# Mutating an antibody Fv against the ubiquitin-like domain of ZK688.5

Our target was the ubiquitin-like domain of ZK688.5, an uncharacterized protein from Caenorhabditis elegans.

Target sequence: IRVTLKTLDDREATVTIGLQDTIQSLIDLGRREMNIQSGFQRVIAGGRVLNSTQTVQAAGISDGQTVHLVDRGPSG

Starting Fv, numbered sequentially along each chain: VH: QVQLVQSGAEMKKPGASVKVSCKASGYTFTDSVMHWVRQAPGQGLEWMGWIFIEYDITNYAQKFQDWVTMTRDTSINTAYMELRLRSDDTAVYYCARGLSEENGGNLADWGQGTLVTVSS VL: DIQMTQSPSFLSASVGDRVTITCRASQGVNDRLAWYQQKPGKAPKLLIYAASSLQRGVPSRFGGSGSGTEFTLTISSLQPEDFATYYCQQNHSTPPTFGPGTKVEIK

In silico complex, binder last:
Amino acid sequence: IRVTLKTLDDREATVTIGLQDTIQSLIDLGRREMNIQSGFQRVIAGGRVLNSTQTVQAAGISDGQTVHLVDRGPSG
Amino acid sequence: QVQLVQSGAEMKKPGASVKVSCKASGYTFTDSVMHWVRQAPGQGLEWMGWIFIEYDITNYAQKFQDWVTMTRDTSINTAYMELRLRSDDTAVYYCARGLSEENGGNLADWGQGTLVTVSS
Amino acid sequence: DIQMTQSPSFLSASVGDRVTITCRASQGVNDRLAWYQQKPGKAPKLLIYAASSLQRGVPSRFGGSGSGTEFTLTISSLQPEDFATYYCQQNHSTPPTFGPGTKVEIK
């Protein structure tokens, strides 16, 4: 499926990911496609933080959906 | 104990905007997602969008994309929904809390609703 | 968007009856299906989440079942206070979507 990855600074990339791939794989793709060097990422879709070990299918991510990648939380 | 207290009823004309507030208490405001759902008189529930409070990330239903703005003020634990009104926007507007965890998509906590009446 | 339908749109039943309401999703939503009860003039109240899990404080006469695209809400013995409109909602995919509602009247 195709997924649009979006960061807090409004960078976007559309990537192709398999339904059986993990959310961690999606994070890794987003880091590569958008040249993100941070050590931690969270994935937000459907109004919730997704578990990085679940599959794309189990997380309820649909073809064409926007998924937010967030570097480590805002508190310092 | 979770409470969501909304601002009072409004009467507006088409072309005006309304800003409905939703003050939260009884939980950590930044750990949640606030949904806005409306209901026209005698009609069903219509999801308008959500705001992820901690990061100020919004997602609006396509129908509302150019008409609604959802914001929050974490210093006073309050979420806002502002809508540019058309004549068919008369409805009760609800805020509803969703949790940000994996099983959080269920709207267990709702505000009392805010009636917005649009009359020409 | 995932479209939700409900049947029947309206039903009338007697106290003590078993009532079944059906919800259908246009695509699979796994078990991420919720049921809400709404009484006139009140906010909706969550009854069932994850297709079959009973929300705390909800009477045990309410039960949910189903997965994928077809779901049911069952009231095993209808009570006078169960006069309300019932909505299903999928929360699997964005946007979350509600069914059109089923109004239940007590005869």
């Amino acid at each position: 499926i195709r997924v649009t990855l979006k960061t807090l600074d409004d960078r976007e990339a559309t990537v192709t990911i398999g339904l059986q791939d993990t959310i961690q794989s999606l994070i890794d793709l987003g880091r590569r496609e958008m040249n993100i060097q941070s050590g931690f990422q969270r994935v937000i879709a459907g109004g919730r933080v997704l578990n990085s070990t679940q599959t794309v299918q189990a997380a309820g991510i649909s073809d064409g959906q926007t998924v937010h990648l967030v570097d480590r939380g805002p508190s310092g | 104990q979770v409470q969501l207290v909304q601002s009072g009823a409004e009467m507006k004309k088409p072309g005006a905007s309304v800003k409905v507030s939703c003050k939260a208490s009884g939980y950590t405001f930044t750990d949640s997602v606030m949904h806005w759902v409306r209901q026209a008189p005698g009609q069903g529930l219509e999801w308008m969008g959500w705001i992820f409070i901690e990061y100020d990330i919004t997602n609006y239903a396509q129908k509302f994309q150019d008409w609604v703005t959802m914001t929050r003020d974490t210093s006073i634990n309050t979420a806002y929904m502002e809508l540019r009104l058309r004549s068919d926007d008369t409805a009760v507007y609800y805020c509803a809390r969703g949790l940000s965890e994996e099983n959080g998509g269920n709207l267990a906590d709702w505000g009392q609703g805010t009636l917005v009446t649009v009359s020409s | 968007d995932i479209q939700m339908t409900q049947s029947p749109s309206f039903l009338s039943a007697s106290v003590g009856d078993r009532v079944t309401i059906t919800c259908r999703a246009s695509q699979g939503v796994n078990d991420r299906l919720a049921w809400y009860q709404q009484k006139p003039g009140k906010a909706p109240k969550l009854l069932i989440y994850a297709a079959s899990s009973l929300q705390r404080g909800v009477p045990s006469r309410f039960g949910g079942s189903g997965s994928g695209t077809e779901f049911t809400l069952t009231i095993s013995s209808l009570q006078p206070e169960d006069f309300a409109t019932y909505y299903c909602q999928q929360n699997h995919s964005t946007p979350p979507t509600f069914g059109p509602g089923t109004k239940v009247e007590i005869k």

Every structure and binding outcome here was estimated by computation, and none was measured.

## Design 1: VH p.Glu102Leu

VH p.Glu102Leu weakened predicted binding relative to the starting Fv, our first reference. In CDR-H3, VH Glu102 had hydrogen-bonded through its backbone to target Arg48. Leucine could still offer that backbone, yet the variant could not be placed reliably. Perhaps this spot needed a polar or acidic side chain. We kept the glutamate.

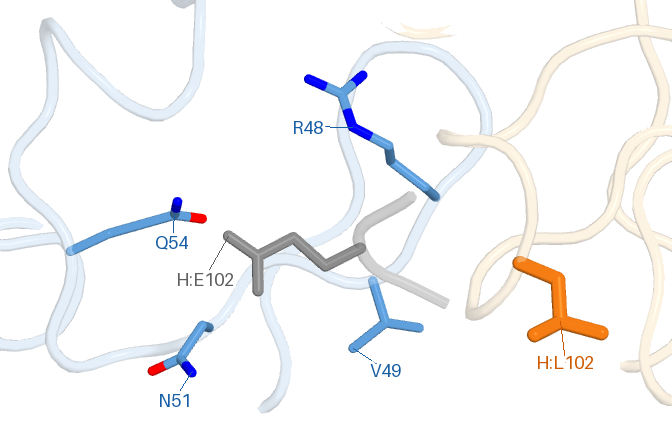
VH p.Glu102Leu laid onto the reference pose near target Arg48, Val49, Asn51 and Gln54, with the old side chain gray, the new one orange and target residues blue. Dashes in these pictures mark polar contacts in a single prediction; the text goes by what most predictions agree on, which may be fewer bonds.

## Design 2: VH p.Trp50Arg and VL p.Ser93Tyr

Given VH p.Trp50Arg and VL p.Ser93Tyr, the Fv was expected to bind worse. VH Trp50, in CDR-H2, had rested against target Gly46 and Gly47, while VL Ser93, in CDR-L3, had hydrogen-bonded to target Ser62. No dependable pose emerged. Glycines expose flat backbone that suits an aromatic ring, so losing the tryptophan was a plausible cause, though neither mutation was tested alone. The reference stood.

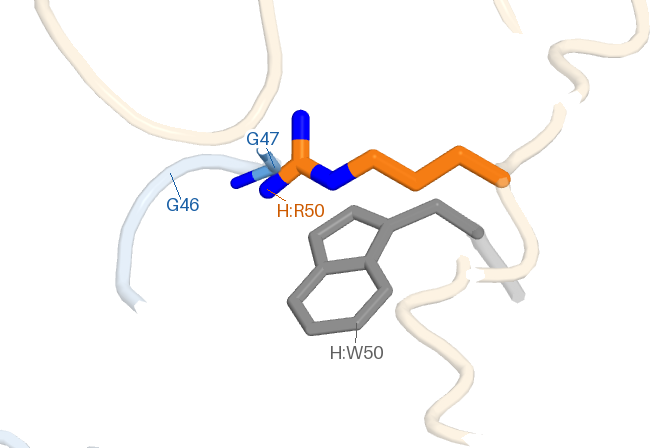
VH p.Trp50Arg beside target Gly46 and Gly47.

## Design 3: VL p.Asn91Leu

Predicted affinity for the VL p.Asn91Leu variant stayed about the same. The asparagine, in CDR-L3, had only grazed target Arg48, whereas the leucine hydrogen-bonded to it through the backbone. That bond required no particular side chain and brought no evident gain, so the mutation was not retained.

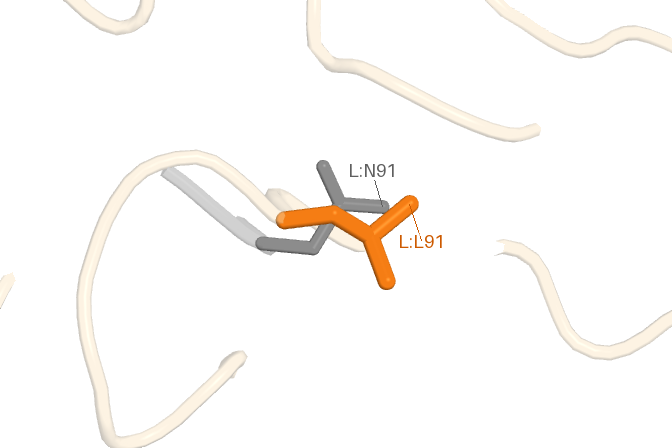
VL p.Asn91Leu, with no target residue close enough to be drawn.

## Design 4: VH p.Ile57Gln and VL p.Arg32Glu

Together, VH p.Ile57Gln and VL p.Arg32Glu greatly weakened predicted binding. VH Ile57, in CDR-H2, had leaned on target Leu8 and His68. VL Arg32, in CDR-L1, had sat near another positive charge, target Arg48. You might expect reversing that charge to help, but the variant had no trustworthy pose. Either mutation could have been responsible, and we kept neither.

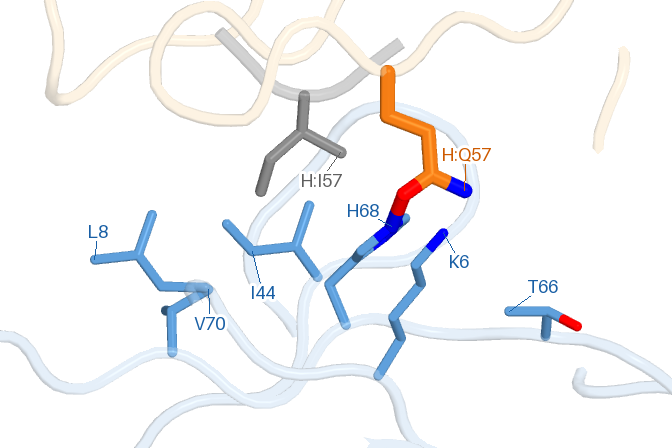
VH p.Ile57Gln with target residues including Leu8, Ile44, His68 and Val70.

## Design 5: VL p.Arg32Trp

With VL p.Arg32Trp alone, the Fv was predicted to bind worse. Tryptophan removed the like charge near target Arg48, but left the binding pose uncertain. Its rigid bulk may have fitted poorly, or the arginine may have contributed something its contacts did not reveal. VL Arg32 stayed.

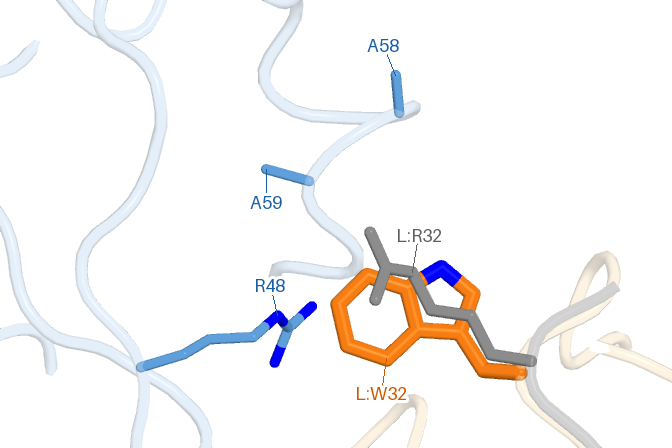
VL p.Arg32Trp laid onto the reference pose near target Arg48, Ala58 and Ala59.

## Design 6: VH p.Val33His and VL p.Arg32Glu

Computed affinity for the variant with VH p.Val33His and VL p.Arg32Glu fell sharply. VH Val33, in CDR-H1, had fitted against target Gly47, where a larger, polar ring may have lacked room. Again, no credible complex formed in the model. Both designs reversing the VL Arg32 charge had now fared badly, although neither isolated that change. The reference was unchanged.

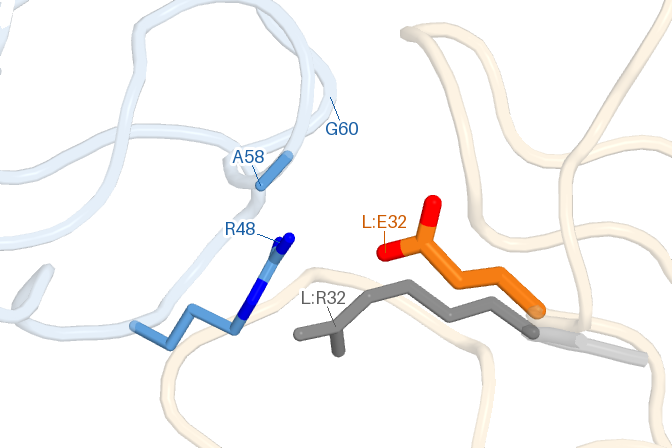
VL p.Arg32Glu laid onto the reference pose near target Arg48, Ala58 and Gly60.

## Design 7: VH p.Ile57Asn

VH p.Ile57Asn left predicted binding essentially unchanged. The asparagine still met target Leu8 but exchanged His68 for Val70, and the pose shifted. VH Val33 reached target Val49, and VH His35 touched and hydrogen-bonded to target Gly47. Meanwhile, VH Trp50 lost target Gly46, and VH Tyr55 lost target Leu8 and its bond to Arg42. Gains and losses apparently balanced, and we stayed with isoleucine.

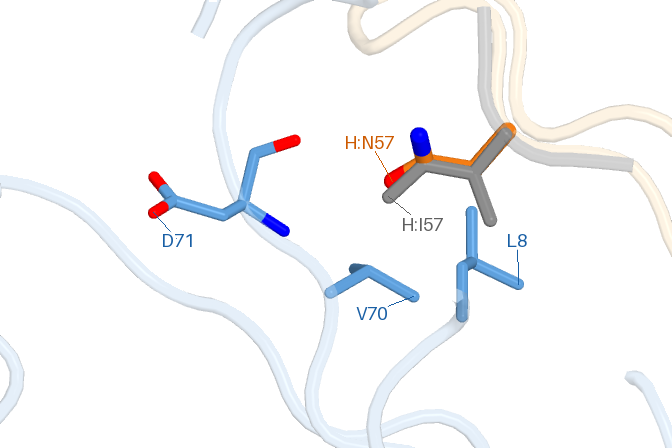
VH p.Ile57Asn near target Leu8, Val70 and Asp71, with the old binder laid onto the new pose.

## Design 8: VH p.Ser100Tyr

Given VH p.Ser100Tyr, the Fv was expected to bind about as before. This CDR-H3 position kept its main-chain hydrogen bond with the backbone of target Val49, and the ring added contact with that valine. The backbone of VL His92 also bonded to target Arg48. The extra contacts brought no clear benefit, suggesting that the backbone mattered most here. Serine remained.

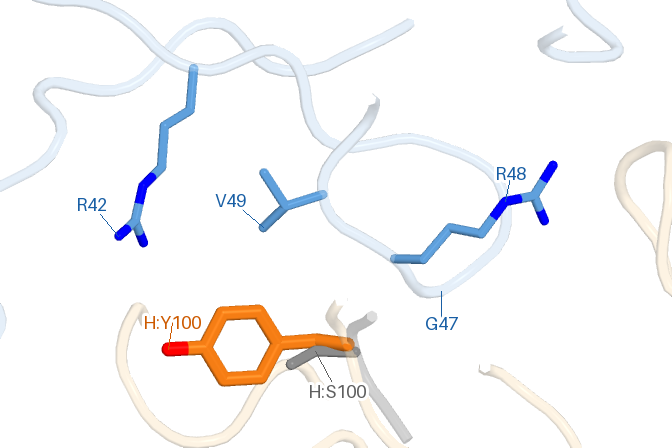
VH p.Ser100Tyr with target Arg42, Gly47, Arg48 and Val49.

## Design 9: VL p.His92Phe

Predicted affinity for the VL p.His92Phe variant went up. Like the histidine, this CDR-L3 phenylalanine lay against target Gly60, and it added a backbone hydrogen bond to target Arg48. Farther away, VH Glu54 contacted target Ser75 and bonded to its backbone, while VH Tyr55 bonded to the backbone of target Arg72.

The Arg48 bond had also appeared in design 8 without benefit, so a nonpolar ring seating better, or the distant contacts, seemed likelier explanations. This became the reference.

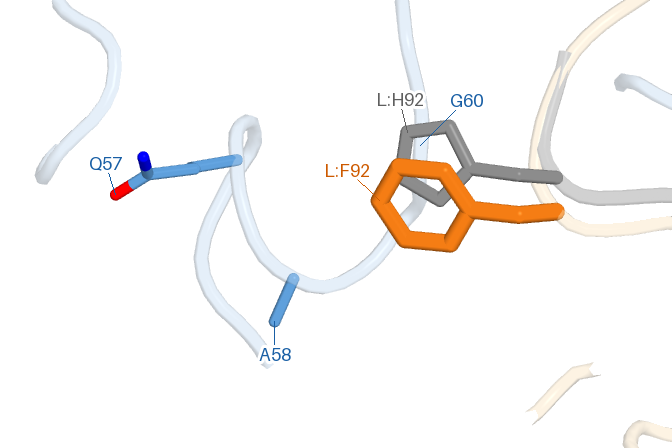
VL p.His92Phe beside target Gln57, Ala58 and Gly60.

## Design 10: VL p.Thr94Asn

VL p.Thr94Asn strengthened predicted binding. The threonine, also in CDR-L3, had merely brushed target Gly46 and Gln65, whereas the asparagine settled against Gly46. Next door, VL Ser93 gained a hydrogen bond to the backbone of target Gly60, although VH Glu54 lost its packing against target Ser75. The unbranched start of the new side chain may have let the loop sit closer. We carried it forward alongside VL Phe92.

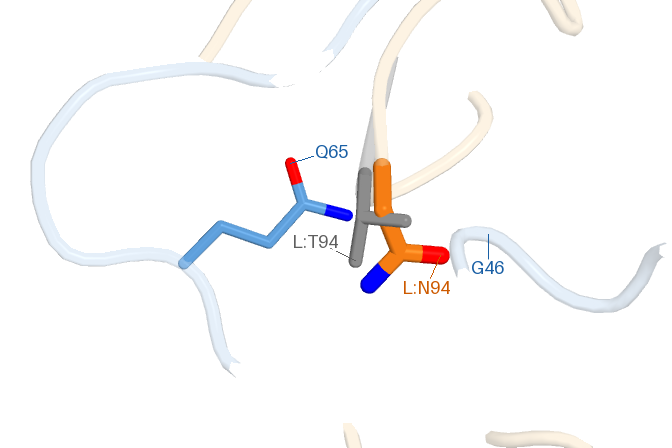
VL p.Thr94Asn near target Gly46 and Gln65.

## Design 11: VH p.Val33Leu and VH p.Leu99Ile

With VH p.Val33Leu and VH p.Leu99Ile, the Fv was predicted to bind far worse. VH Leu33 still met target Gly47, but VH position 99, in CDR-H3, lost its faint contact with that glycine. The pose moved: VH Trp50 left target Gly46 and gained Ile44, and VH Phe52 lost target Arg48 and Val49.

New contacts from VH His35 to target Gly47 and VH Tyr55 to target Asp71 evidently did not compensate. The fit around the glycines seemed sensitive even to conservative changes, and both mutations were dropped.

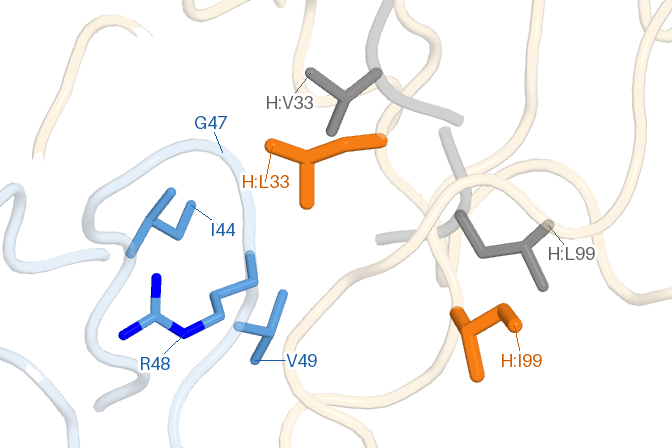
VH p.Val33Leu and VH p.Leu99Ile with target Ile44, Gly47, Arg48 and Val49.

## Design 12: VL p.Asn91His and VL p.Ser93Tyr

Computed affinity for the variant with VL p.Asn91His and VL p.Ser93Tyr rose. VL His91 preserved a backbone hydrogen bond to target Arg48 that the asparagine had by then acquired. VL Tyr93 lay against target Gly60, replacing the serine's hydrogen bond, and VL Arg32 no longer sat close to target Arg48.

Covering the glycine and easing the repulsion could both have helped, but we could not divide the credit. Notice that the tyrosine had also been in design 2, with a different partner and background. Both mutations joined the reference.

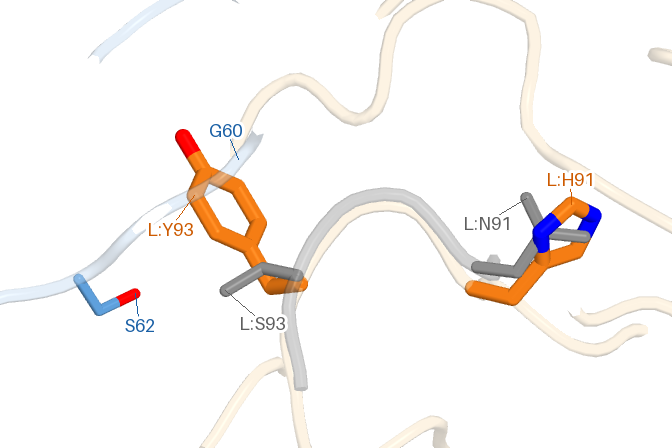
VL p.Asn91His and VL p.Ser93Tyr with target Gly60 and Ser62.

## Design 13: VH p.Glu54Asp

VH p.Glu54Asp markedly weakened predicted binding. In the reference, this CDR-H2 glutamate touched target Pro74 and hydrogen-bonded to both the side chain and backbone of target Ser75. Aspartate formed a salt bridge with target Arg72 instead. VH Tyr55 lost its hold on target Arg42, and VH Phe52 lost target Gly47. The charge was the same, so reach probably mattered, and we kept the glutamate.

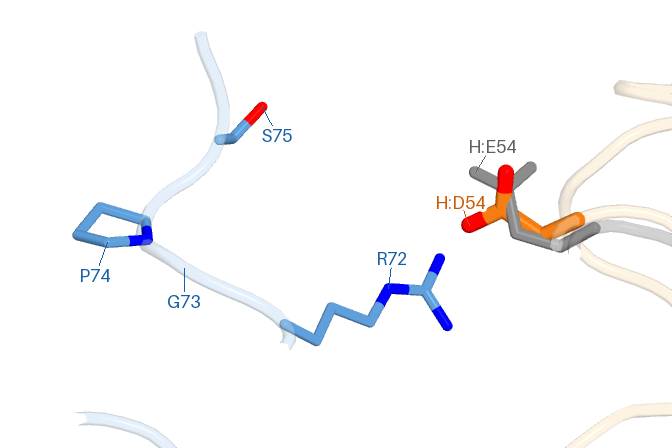
VH p.Glu54Asp with target Arg72, Gly73, Pro74 and Ser75.

## Design 14: VL p.Phe92Ala

Given VL p.Phe92Ala, the Fv was expected to bind much worse. The phenylalanine had covered target Ala58 and Gly60 and bonded through its backbone to Arg48. Alanine only skimmed target Arg48, Ala59 and Gly60. VH Glu102 also lost its bond to target Arg48, and VH Tyr55 its packing against target Arg42 and Arg72. Bulk here seemed to steady the wider interface, so the phenylalanine stayed.

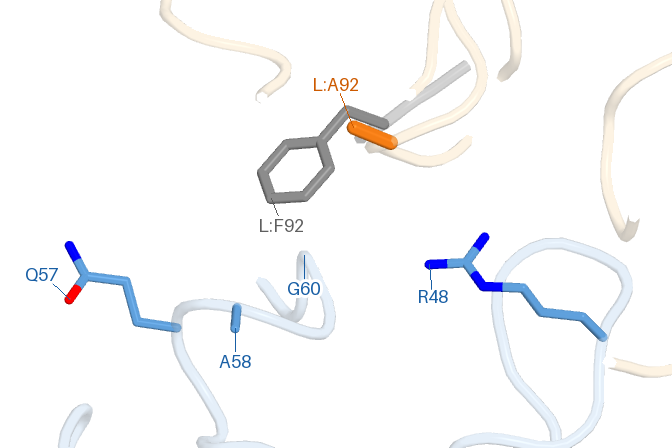
VL p.Phe92Ala near target Arg48, Gln57, Ala58 and Gly60.

## Design 15: VH p.Glu102Asp and VL p.Phe92Leu

Predicted affinity for the variant with VH p.Glu102Asp and VL p.Phe92Leu held about level. VH Asp102 kept the glutamate's bonds to target Arg48 and Gln54, added bonds to the backbones of target Val49 and Asn51, and touched target Leu50 and Asn51. VL Leu92 retained target Arg48 and Gly60 but lost Ala58. Both mutations may have been neutral, or one may have offset the other. Neither was adopted.

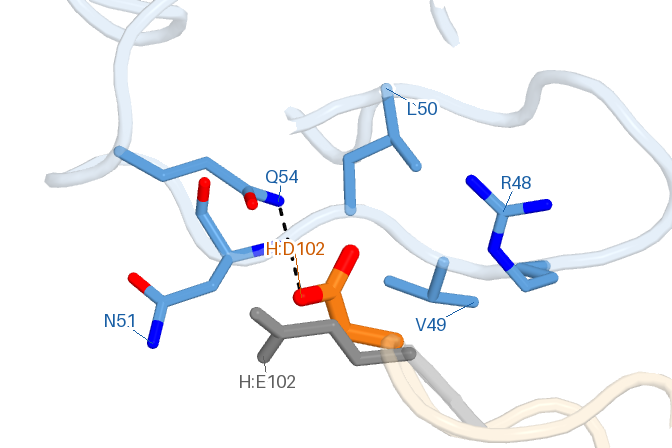
VH p.Glu102Asp with target Arg48, Val49, Leu50, Asn51 and Gln54.

## Design 16: VH p.Glu54Ala and VH p.Glu101Tyr

Together, VH p.Glu54Ala and VH p.Glu101Tyr severely weakened predicted binding. VH Ala54 gave up target Pro74 and Ser75 and found no lasting partner. In CDR-H3, VH Glu101 had scarcely reached target Arg48 and Val49, whereas the tyrosine lay against Val49 and bonded to it backbone to backbone.

VL Phe92 gained target Ala59, but VH Tyr55 lost its Arg42 contacts and its packing on target Arg72. The resemblance to design 13 pointed toward VH position 54, without clearing the other mutation. We kept neither.

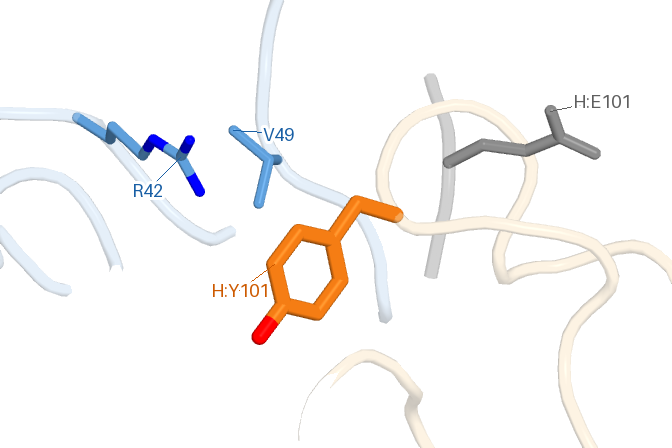
VH p.Glu101Tyr with target Arg42 and Val49.

## The resulting Fv

Design 12 was the best overall, with a confidently modelled interface and far better predicted binding than the start. Its mutations all lay in CDR-L3: VL p.Asn91His, p.His92Phe, p.Ser93Tyr and p.Thr94Asn.

Final sequence: VH: QVQLVQSGAEMKKPGASVKVSCKASGYTFTDSVMHWVRQAPGQGLEWMGWIFIEYDITNYAQKFQDWVTMTRDTSINTAYMELRLRSDDTAVYYCARGLSEENGGNLADWGQGTLVTVSS VL: DIQMTQSPSFLSASVGDRVTITCRASQGVNDRLAWYQQKPGKAPKLLIYAASSLQRGVPSRFGGSGSGTEFTLTISSLQPEDFATYYCQQHFYNPPTFGPGTKVEIK

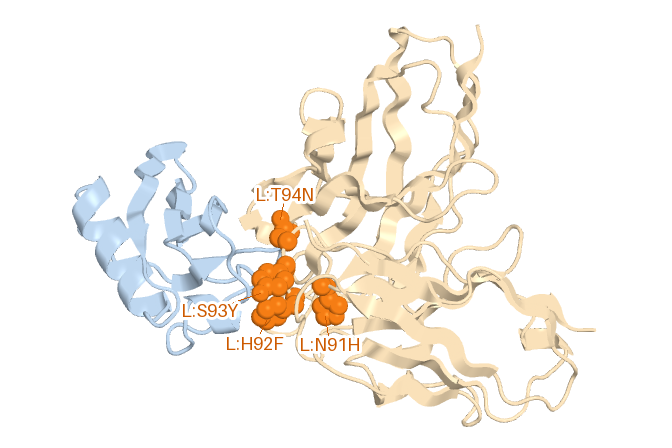
The whole final complex, with the target pale blue, the binder pale orange and side chains that differ from the start as orange spheres.

## What this target wanted from a binder

The predictions favored close cover of the target's glycines. VH Val33, Trp50 and Phe52 met Gly47, and VH Trp50 and VL Asn94 met Gly46. Around target Ala58 and Gly60, they favored a sizeable nonpolar side chain at VL 92, with VL Tyr93 and His91 helping as a pair.

The target's hydrophobic patch of Leu8, Ile44 and Val70 was covered by VH Phe52, Tyr55 and Ile57, though asparagine was tolerated at VH 57. VH Tyr55 also bonded to target Arg42, Arg72 and Gly73, and the full-length glutamate at VH 54 was preferred for reaching target Ser75. Target Arg48 and Val49 took backbone hydrogen bonds from CDR-L3 and CDR-H3, where an acidic residue suited VH 102.

The predictions argued against shortening VH Glu54, shrinking VL Phe92 to alanine, and placing leucine at VH 102 or tryptophan at VL 32. On the weaker evidence of paired mutations, they also discouraged enlarging VH Val33, replacing VH Trp50 with arginine and reversing the charge of VL Arg32.